A binder for this site has to handle two kinds of chemistry at once. The surface, made of helices and neighbouring loops, sets greasy leucine, isoleucine and tyrosine side chains beside polar and charged ones. Covering the greasy parts is usually rewarding, but any polar group buried along the way gives up its water and needs a new partner.

The target is a bacterial polymerase beta nucleotidyltransferase domain-containing protein, possibly just one domain of it: MELNLTHISPLPTSVIEFIESLAKNINVNRIIVFGSRANSDYNKYSDLDLAIDAPSITKIEWLQIKEYAYYDVRTVIQISLIHYNINPLRLQNQILTTGKIIYVK

The starting binder is a 123-residue nanobody: QVQLQESGGGLVQAGGSLRLSCTTSGLTPSTFAMSWFRQAPGEEREFVGAIRLFFDKTDYADSVKGRFTISRDNAKNTFYLQMNSLKTEDTAVYYCAASSGVRVRRPSDGQYWGQGTQVTVSS

Predicted structure:
Amino acid sequence: MELNLTHISPLPTSVIEFIESLAKNINVNRIIVFGSRANSDYNKYSDLDLAIDAPSITKIEWLQIKEYAYYDVRTVIQISLIHYNINPLRLQNQILTTGKIIYVK
Amino acid sequence: QVQLQESGGGLVQAGGSLRLSCTTSGLTPSTFAMSWFRQAPGEEREFVGAIRLFFDKTDYADSVKGRFTISRDNAKNTFYLQMNSLKTEDTAVYYCAASSGVRVRRPSDGQYWGQGTQVTVSS
């Protein structure tokens, strides 16, 4: 499934480029949007909540990705990142149930 | 053991091009960025550019933007600095560095360093 941003638009260009760079990484299996943008009642200023399915990414690499998003992705909206694979199965299932898959490798 | 080895330096006329290589071995999984720095005699090391490995995203000093390009060949464990439209002020020893942090622009951000390769641009 190619990256599909149509159901969570509009997004700032910097955020679009960030999501695209995530999807290009061979170790990213899925990107799931959850929270308010996964529902029909959001606006252009709503937070972006992303769960990243990437089982081979280490804890250190994940912290580096979060730090990059915080310092290098310049945007007015808040980006929250969840490393899908390190969360308990109950939370993983909740993310899939309430979220929208926007990318599958 | 992390090892970085630069090569490809030499003498070139202004307006010319060179490609530097940084061959790597033993990089740790925590390596987040590879950087190029340069140092002219009597000066501090100066940031040239970097690539953030996870995102494959490049960042350059203003003085080289549009003229220099960083790329990599993962099969060869090698990073490149393609230098075009060279100027006499580009004359320096060029170093590659590896870092585990997101910040790349200061010499203190580099954890591992190569020995450097001389680039001399004549007018």
């Amino acid at each position: 499934m190619e990256l599909n941003l149509t159901h969570i638009s509009p997004l700032p260009t910097s955020v679009i480029e960030f999501i695209e760079s995530l999807a290009k990484n061979i170790n990213v299996n899925r990107i799931i949007v959850f929270g308010s943008r996964a529902n029909s009642d959001y606006n252009k200023y709503s937070d972006l909540d992303l769960a990243i399915d990437a089982p081979s990414i280490t804890k250190i690499e994940w912290l580096q990705i979060k730090e990059y998003a915080y310092y290098d992705v310049r945007t007015v909206i808040q980006i929250s990142l969840i490393h899908y694979n390190i969360n308990p199965l109950r939370l993983q299932n909740q993310i899939l149930t309430t979220g929208k898959i926007i990318y599958v490798k | 053991q992390v090892q970085l080895q630069e090569s490809g330096g030499g003498l070139v006329q202004a307006g010319g091009s060179l490609r530097l290589s940084c061959t790597t071995s033993g990089l740790t999984p925590s390596t987040f960025a590879m950087s190029w720095f340069r140092q002219a005699p009597g000066e501090e090391r100066e940031f040239v550019g970097a690539i953030r490995l996870f995102f494959d995203k490049t960042d350059y000093a203003d003085s080289v933007k549009g003229r220099f390009t960083i790329s990599r060949d993962n099969a060869k464990n090698t990073f490149y600095l393609q230098m075009n439209s060279l100027k006499t002020e580009d004359t320096a020893v060029y170093y590659c560095a590896a870092s585990s942090g997101v910040r790349v622009r200061r010499p203190s951000d580099g954890q591992y360093w190569g020995q450097g390769t001389q680039v001399t641009v004549s007018s």

All structures and binding outcomes here are computed, and none is measured. Residues are numbered sequentially along each chain, without an antibody numbering scheme. A script picks the mutations, always in the binder, and each mutant is built from and compared with the incumbent, the best design so far.

At the outset, the binder's CDR1 loop meets the target's Gln64 and Tyr68. CDR2 covers a hydrophobic patch around the target's Leu22 and Ile65 and reaches its Asp72, while CDR3 lies along the helix carrying Gln64, Glu67 and Tyr68.

Q: What is the expected effect of p.Pro29Gln + p.Ser30Tyr + p.Phe32Asn on binding?

A: It is expected to diminish binding greatly. In the incumbent's CDR1, Pro29 grazes the target's Glu61, Ser30 makes a backbone hydrogen bond to its Gln64, and Phe32 rests against its Gln64 and Tyr68. The mutant cannot be placed reliably, so its contacts are unknown. Trading the Phe32 ring for a small amide could be costly, but the three mutations cannot be judged separately.

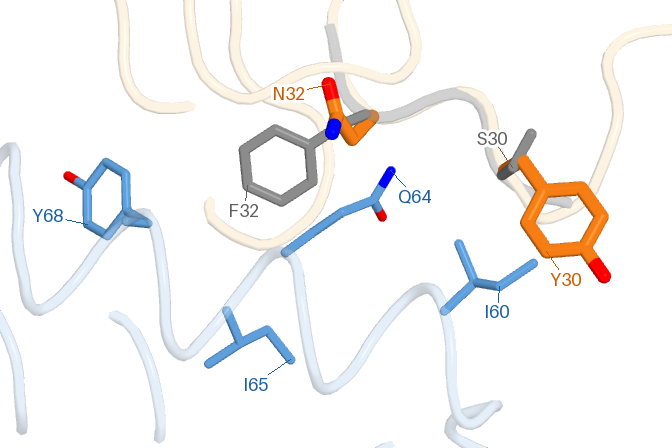
The mutations p.Phe32Asn and p.Ser30Tyr, laid onto the incumbent's pose near the target's Ile60, Gln64 and Tyr68, with old side chains gray, new ones orange and target residues blue. Each close-up shows one of several predicted models, with close polar atoms joined by dashes; the description keeps to bonds found in a majority of the models.

Q: Does p.Ser108Glu bring about stronger predicted binding than the incumbent's?

A: No, predicted binding is about the same. Neither serine nor glutamate at this CDR3 position keeps in touch with the target, so the added charge presumably stays in water. The incumbent stands.

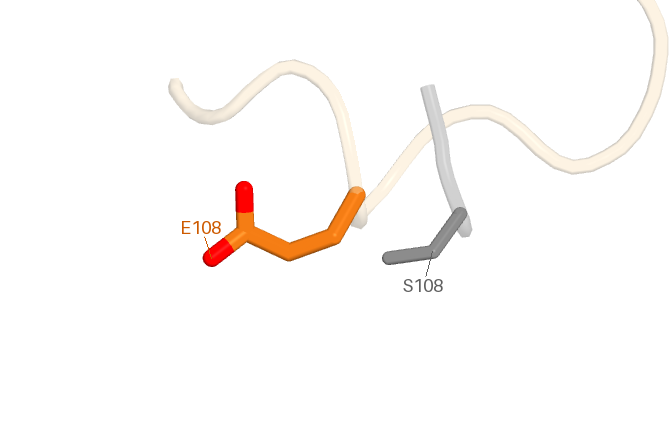
The mutation p.Ser108Glu, with no target residue close enough to draw.

Q: Does p.Pro29Glu + p.Val102Gly + p.Ser108Pro sacrifice predicted binding strength?

A: Yes, much of the predicted strength goes. No dependable pose emerges. Glycine removes the Val102 side chain that lies against the target's Glu67 and Tyr68, and glutamate at 29 may bring a like charge near the target's Glu61. Proline at 108 could also bend CDR3 without touching the target. Any of these might contribute.

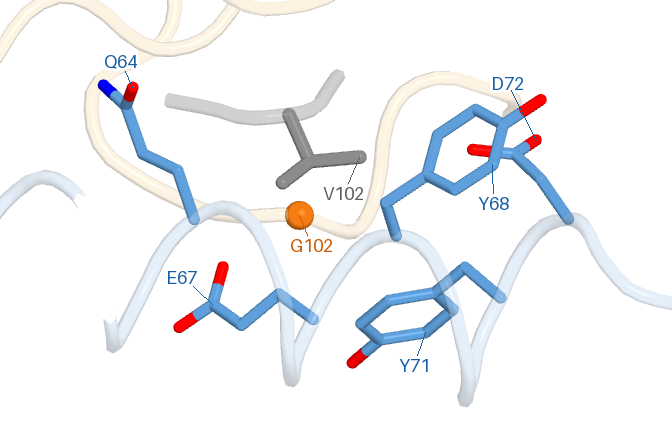
The mutation p.Val102Gly beside the target's Glu67, Tyr68 and Tyr71.

Q: How is the computed favourability of binding affected by p.Arg52Glu + p.Phe54Val + p.Val102Lys?

A: It goes down steeply. In the incumbent's CDR2, Arg52 leans on the target's Tyr68 and forms a salt bridge with its Asp72. Phe54 touches the target's Asn25, Ile57 and Ile65, with a backbone hydrogen bond to Asn25. The mutant, whose pose is uncertain, reverses the charge at 52, shrinks 54 and puts a charge on hydrophobic position 102, so no single cause stands out.

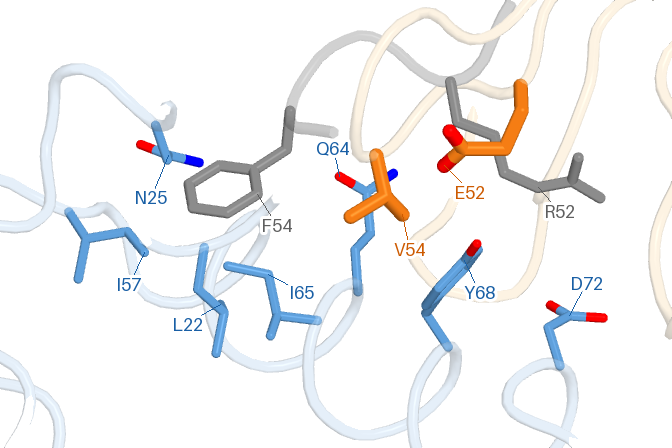
The mutations p.Phe54Val and p.Arg52Glu near the target's Asn25, Ile57, Ile65, Tyr68 and Asp72.

Q: What should we expect from p.Phe32Tyr + p.Arg52Gln + p.Phe55Trp?

A: Binding is expected to be far weaker. The binder's Phe55 normally nestles among the target's Phe18, Ser21, Leu22, Ile65 and Tyr68, where tryptophan may be too large. Glutamine at 52 cannot form a salt bridge, and tyrosine at 32 adds a hydroxyl to accommodate. Without a trustworthy pose, these remain guesses.

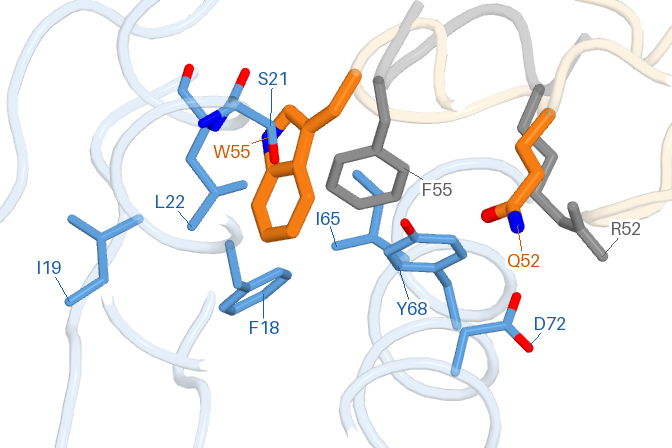
The mutations p.Phe55Trp and p.Arg52Gln, laid onto the incumbent's pose near the target's Phe18, Leu22, Ile65, Tyr68 and Asp72.

Q: Is p.Ser30Leu predicted to bind more strongly than the incumbent?

A: No, predicted binding weakens. Leucine keeps the backbone hydrogen bond to the target's Gln64 and adds a contact with its Ile60. That looks like a gain, so the contacts do not explain the result. A new hydrophobic contact is no guarantee of a better design.

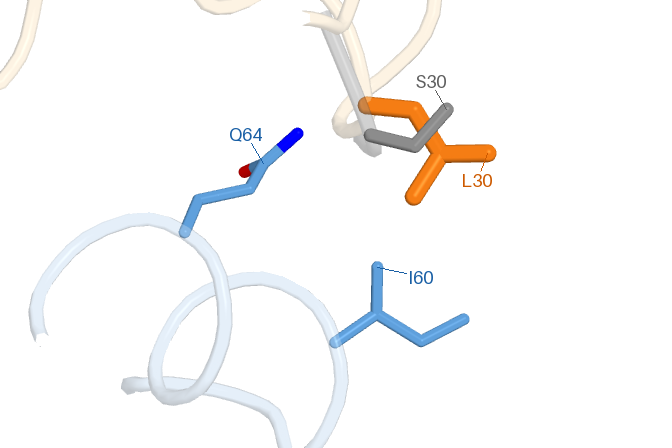
The mutation p.Ser30Leu beside the target's Ile60 and Gln64.

Q: Does p.Ser30Gly + p.Ser100Leu + p.Val102Tyr give up any predicted strength?

A: Yes, predicted strength is sacrificed. The binder's Ser30 and Ser100 both make backbone hydrogen bonds to the target's Gln64, and such bonds depend on where the loops sit. Glycine may loosen CDR1, while leucine and tyrosine may crowd CDR3 against the target's helix. The mutant's placement is too doubtful to tell.

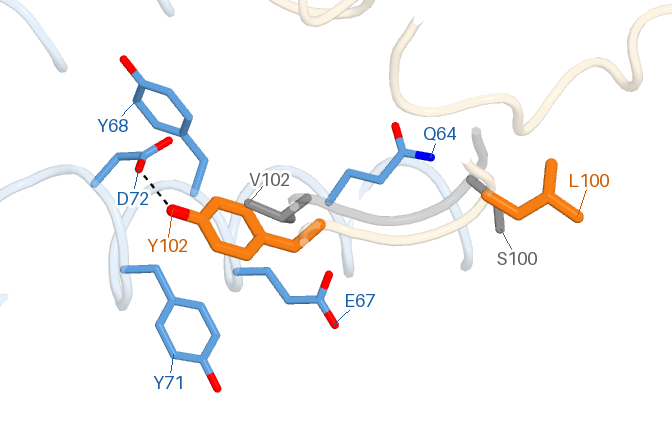
The mutations p.Val102Tyr and p.Ser100Leu near the target's Gln64, Glu67, Tyr68 and Tyr71.

Q: What does p.Phe55Val do to the computed favourability of binding?

A: It falls sharply. With this mutation alone, the model no longer settles on a pose. Valine is hydrophobic too, but it is probably too short to span the target's patch from Leu22 to Ile65 and Tyr68 as the phenyl ring does.

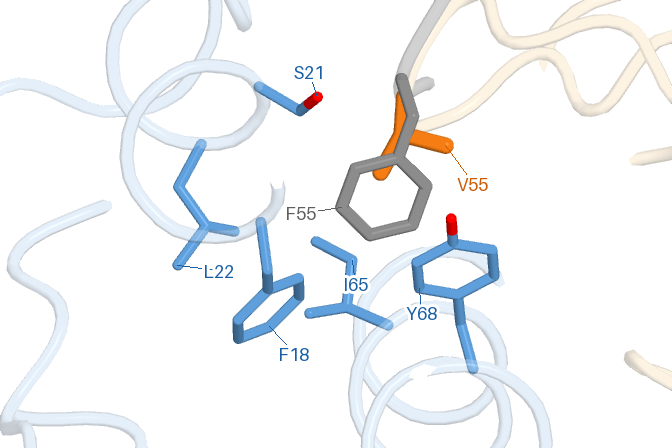
The mutation p.Phe55Val among the target's Phe18, Ser21, Leu22, Ile65 and Tyr68.

Q: What effect is p.Ser30Trp + p.Arg52Lys + p.Val102Asn expected to have?

A: It is expected to diminish binding severely. Lysine preserves the positive charge that faces the target's Asp72, but tryptophan adds great bulk near its Gln64, and asparagine replaces the hydrophobic contact with its Glu67 and Tyr68 by a polar group. The pose is unresolved, and the cost cannot be divided among them.

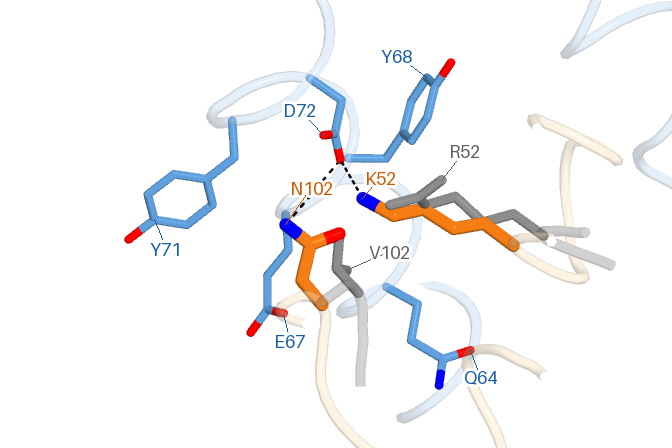
The mutations p.Val102Asn and p.Arg52Lys near the target's Glu67, Tyr68 and Asp72.

Q: Does p.Asp109Ser bring about stronger binding in the model?

A: Yes, stronger predicted binding results, and this mutant becomes the incumbent. Neither residue at this CDR3 position makes lasting contact with the target, so contacts offer no explanation. Removing a negative charge might suit this acidic site, although adding one next door at 108 makes little difference. An effect on the loop's shape is also possible.

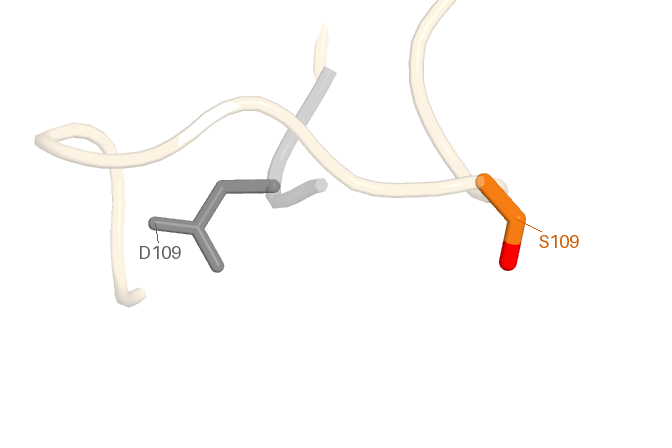
The mutation p.Asp109Ser, with the unmutated binder laid onto the mutant's pose and no target residue close enough to draw.

Q: Does p.Arg103Val sacrifice predicted strength?

A: Yes, the predicted loss is large. The incumbent's Arg103, in CDR3, lies against the target's Tyr71, while the valine mutant has no convincing pose. Arginine offers an aromatic ring a long chain and a flat, positively charged tip, and valine has neither.

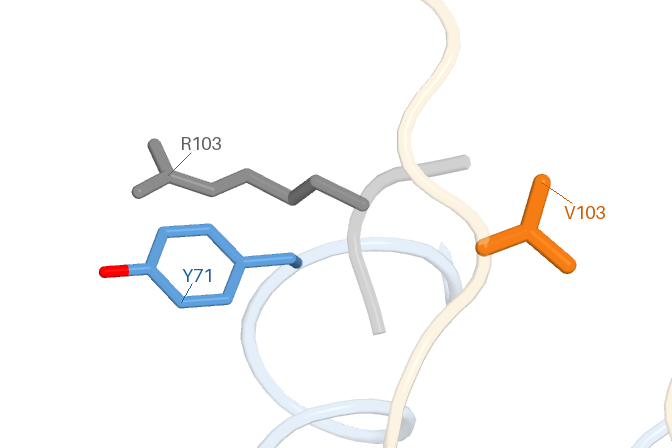
The mutation p.Arg103Val, laid onto the incumbent's pose beside the target's Tyr71.

Q: How does the computed favourability of binding respond to p.Pro29Arg?

A: It goes up. Where proline only brushes the target's Glu61, arginine lies along it, forms a salt bridge with it and hydrogen-bonds to the backbone of the target's Ser56. Its length and charge appear well matched to this polar edge of the site. Arg29 joins Ser109 in the new incumbent.

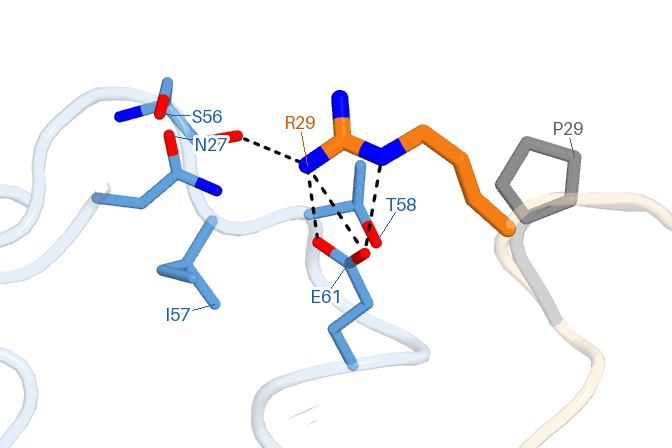
The mutation p.Pro29Arg near the target's Ser56, Thr58 and Glu61.

Q: What is the expected effect of p.Arg103Leu?

A: It is expected to diminish binding. Leucine still touches the target's Tyr71, and the penalty is milder than valine's against the previous incumbent. Together, the two mutants suggest that reach helps and that arginine adds something more, perhaps a cation–π attraction to the ring. Arg103 stays.

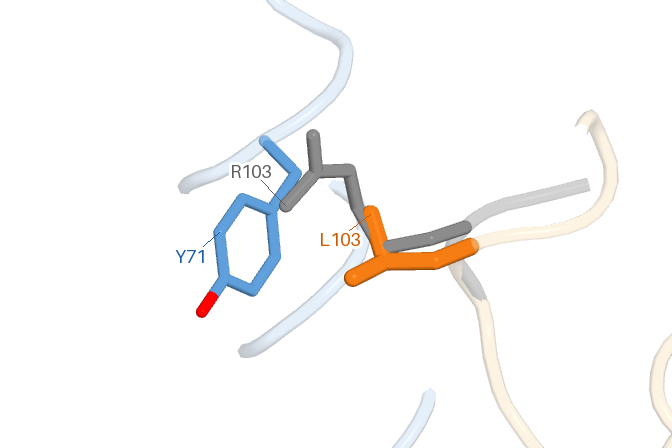
The mutation p.Arg103Leu beside the target's Tyr71.

Q: Does p.Arg29Tyr outdo the incumbent in predicted binding?

A: No, predicted binding weakens greatly. Tyrosine only skims the target's Glu61, and both the salt bridge and the hydrogen bond to the target's Ser56 backbone disappear. This suggests that arginine's advantage comes from its charge and hydrogen bonding, which bulk cannot replace.

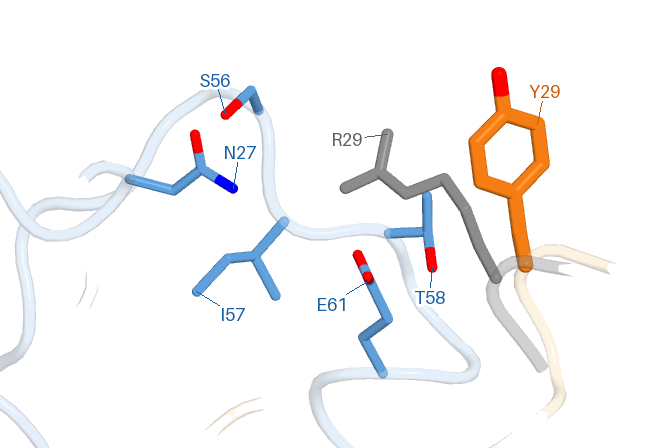
The mutation p.Arg29Tyr near the target's Ser56, Thr58 and Glu61.

Q: Does p.Arg52Ile + p.Phe54Met + p.Ser100Thr cost any predicted strength?

A: No, predicted strength improves, and all three mutations pass into the incumbent. Ile52 still rests on the target's Tyr68 but gives up the salt bridge to its Asp72. Met54 keeps contact with the target's Ile65 and gains its Glu61, while leaving its Asn25 and Ile57. Thr100 preserves the backbone hydrogen bond to the target's Gln64.

Elsewhere, the binder's Lys57 gains a hydrogen bond to the target's Tyr68, and the binder's Phe55 loses touch with the target's Phe18. CDR2 seems to settle differently against the helix. No single mutation can take the credit, but the salt bridge at 52 is dispensable in this combination, so its loss need not explain the earlier setbacks involving that position.

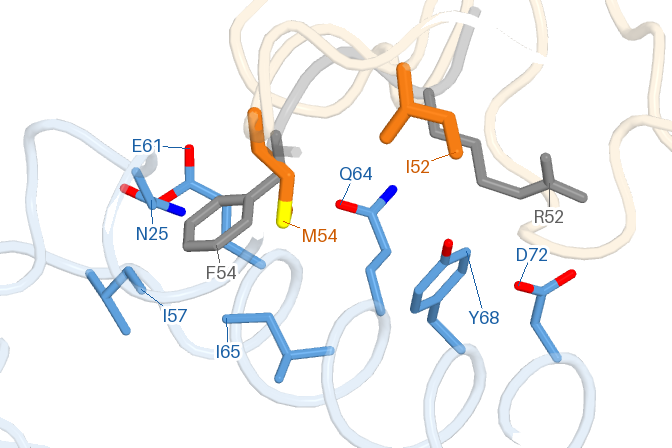
The mutations p.Phe54Met and p.Arg52Ile near the target's Asn25, Glu61, Ile65, Tyr68 and Asp72.

Q: How is the computed favourability of binding affected by p.Phe55Gly?

A: It drops a long way. Glycine removes the ring that sits among the target's Ser21, Leu22, Ile65 and Tyr68, and no credible pose remains. As with valine, the likely problem is that too little side chain is left to cover the patch.

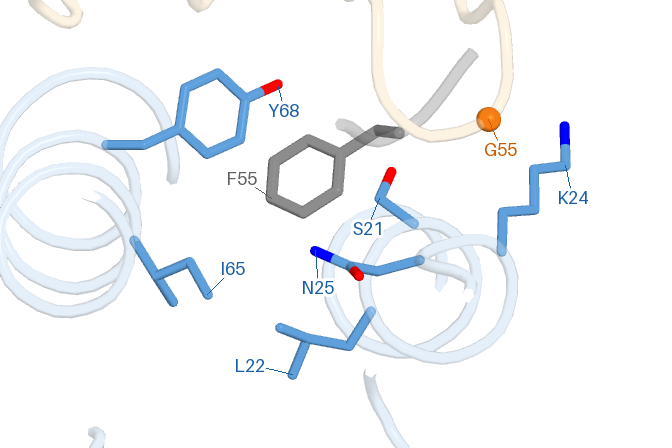
The mutation p.Phe55Gly, laid onto the incumbent's pose near the target's Ser21, Leu22, Ile65 and Tyr68.

The best design overall carries p.Pro29Arg + p.Arg52Ile + p.Phe54Met + p.Ser100Thr + p.Asp109Ser. Its interface is modelled with confidence, and it is predicted to bind far better than the starting nanobody.

Its sequence is: QVQLQESGGGLVQAGGSLRLSCTTSGLTRSTFAMSWFRQAPGEEREFVGAIILMFDKTDYADSVKGRFTISRDNAKNTFYLQMNSLKTEDTAVYYCAASTGVRVRRPSSGQYWGQGTQVTVSS

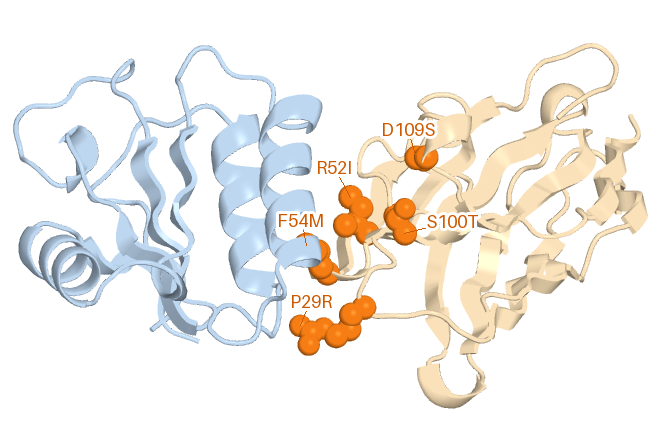
The whole final complex, with the target pale blue, the binder pale orange and the side chains that differ from the start as orange spheres.

For this target, the predictions favor a hydrophobic centre with an arginine on either side. The clearest evidence, from single mutations, supports Phe55 over the target's Leu22, Ile65 and Tyr68, Arg29 at its Glu61 and Ser56, and Arg103 against its Tyr71. They argue against shrinking 55, putting tyrosine at 29 or using an aliphatic residue at 103.

Around the target's Gln64, the favored design keeps small polar residues, Ser30 and Thr100, bonded through the backbone, and leucine at 30 is best avoided. The binder's Phe32, Ile52 and Val102 surround the target's Tyr68, its Lys57 hydrogen-bonds to that tyrosine, and its Met54 lies on the target's Glu61 and Ile65. These choices are less certain, since they are varied only in combinations or not at all. Away from the interface, the predictions prefer serine to aspartate at the binder's position 109, for reasons the contacts do not reveal.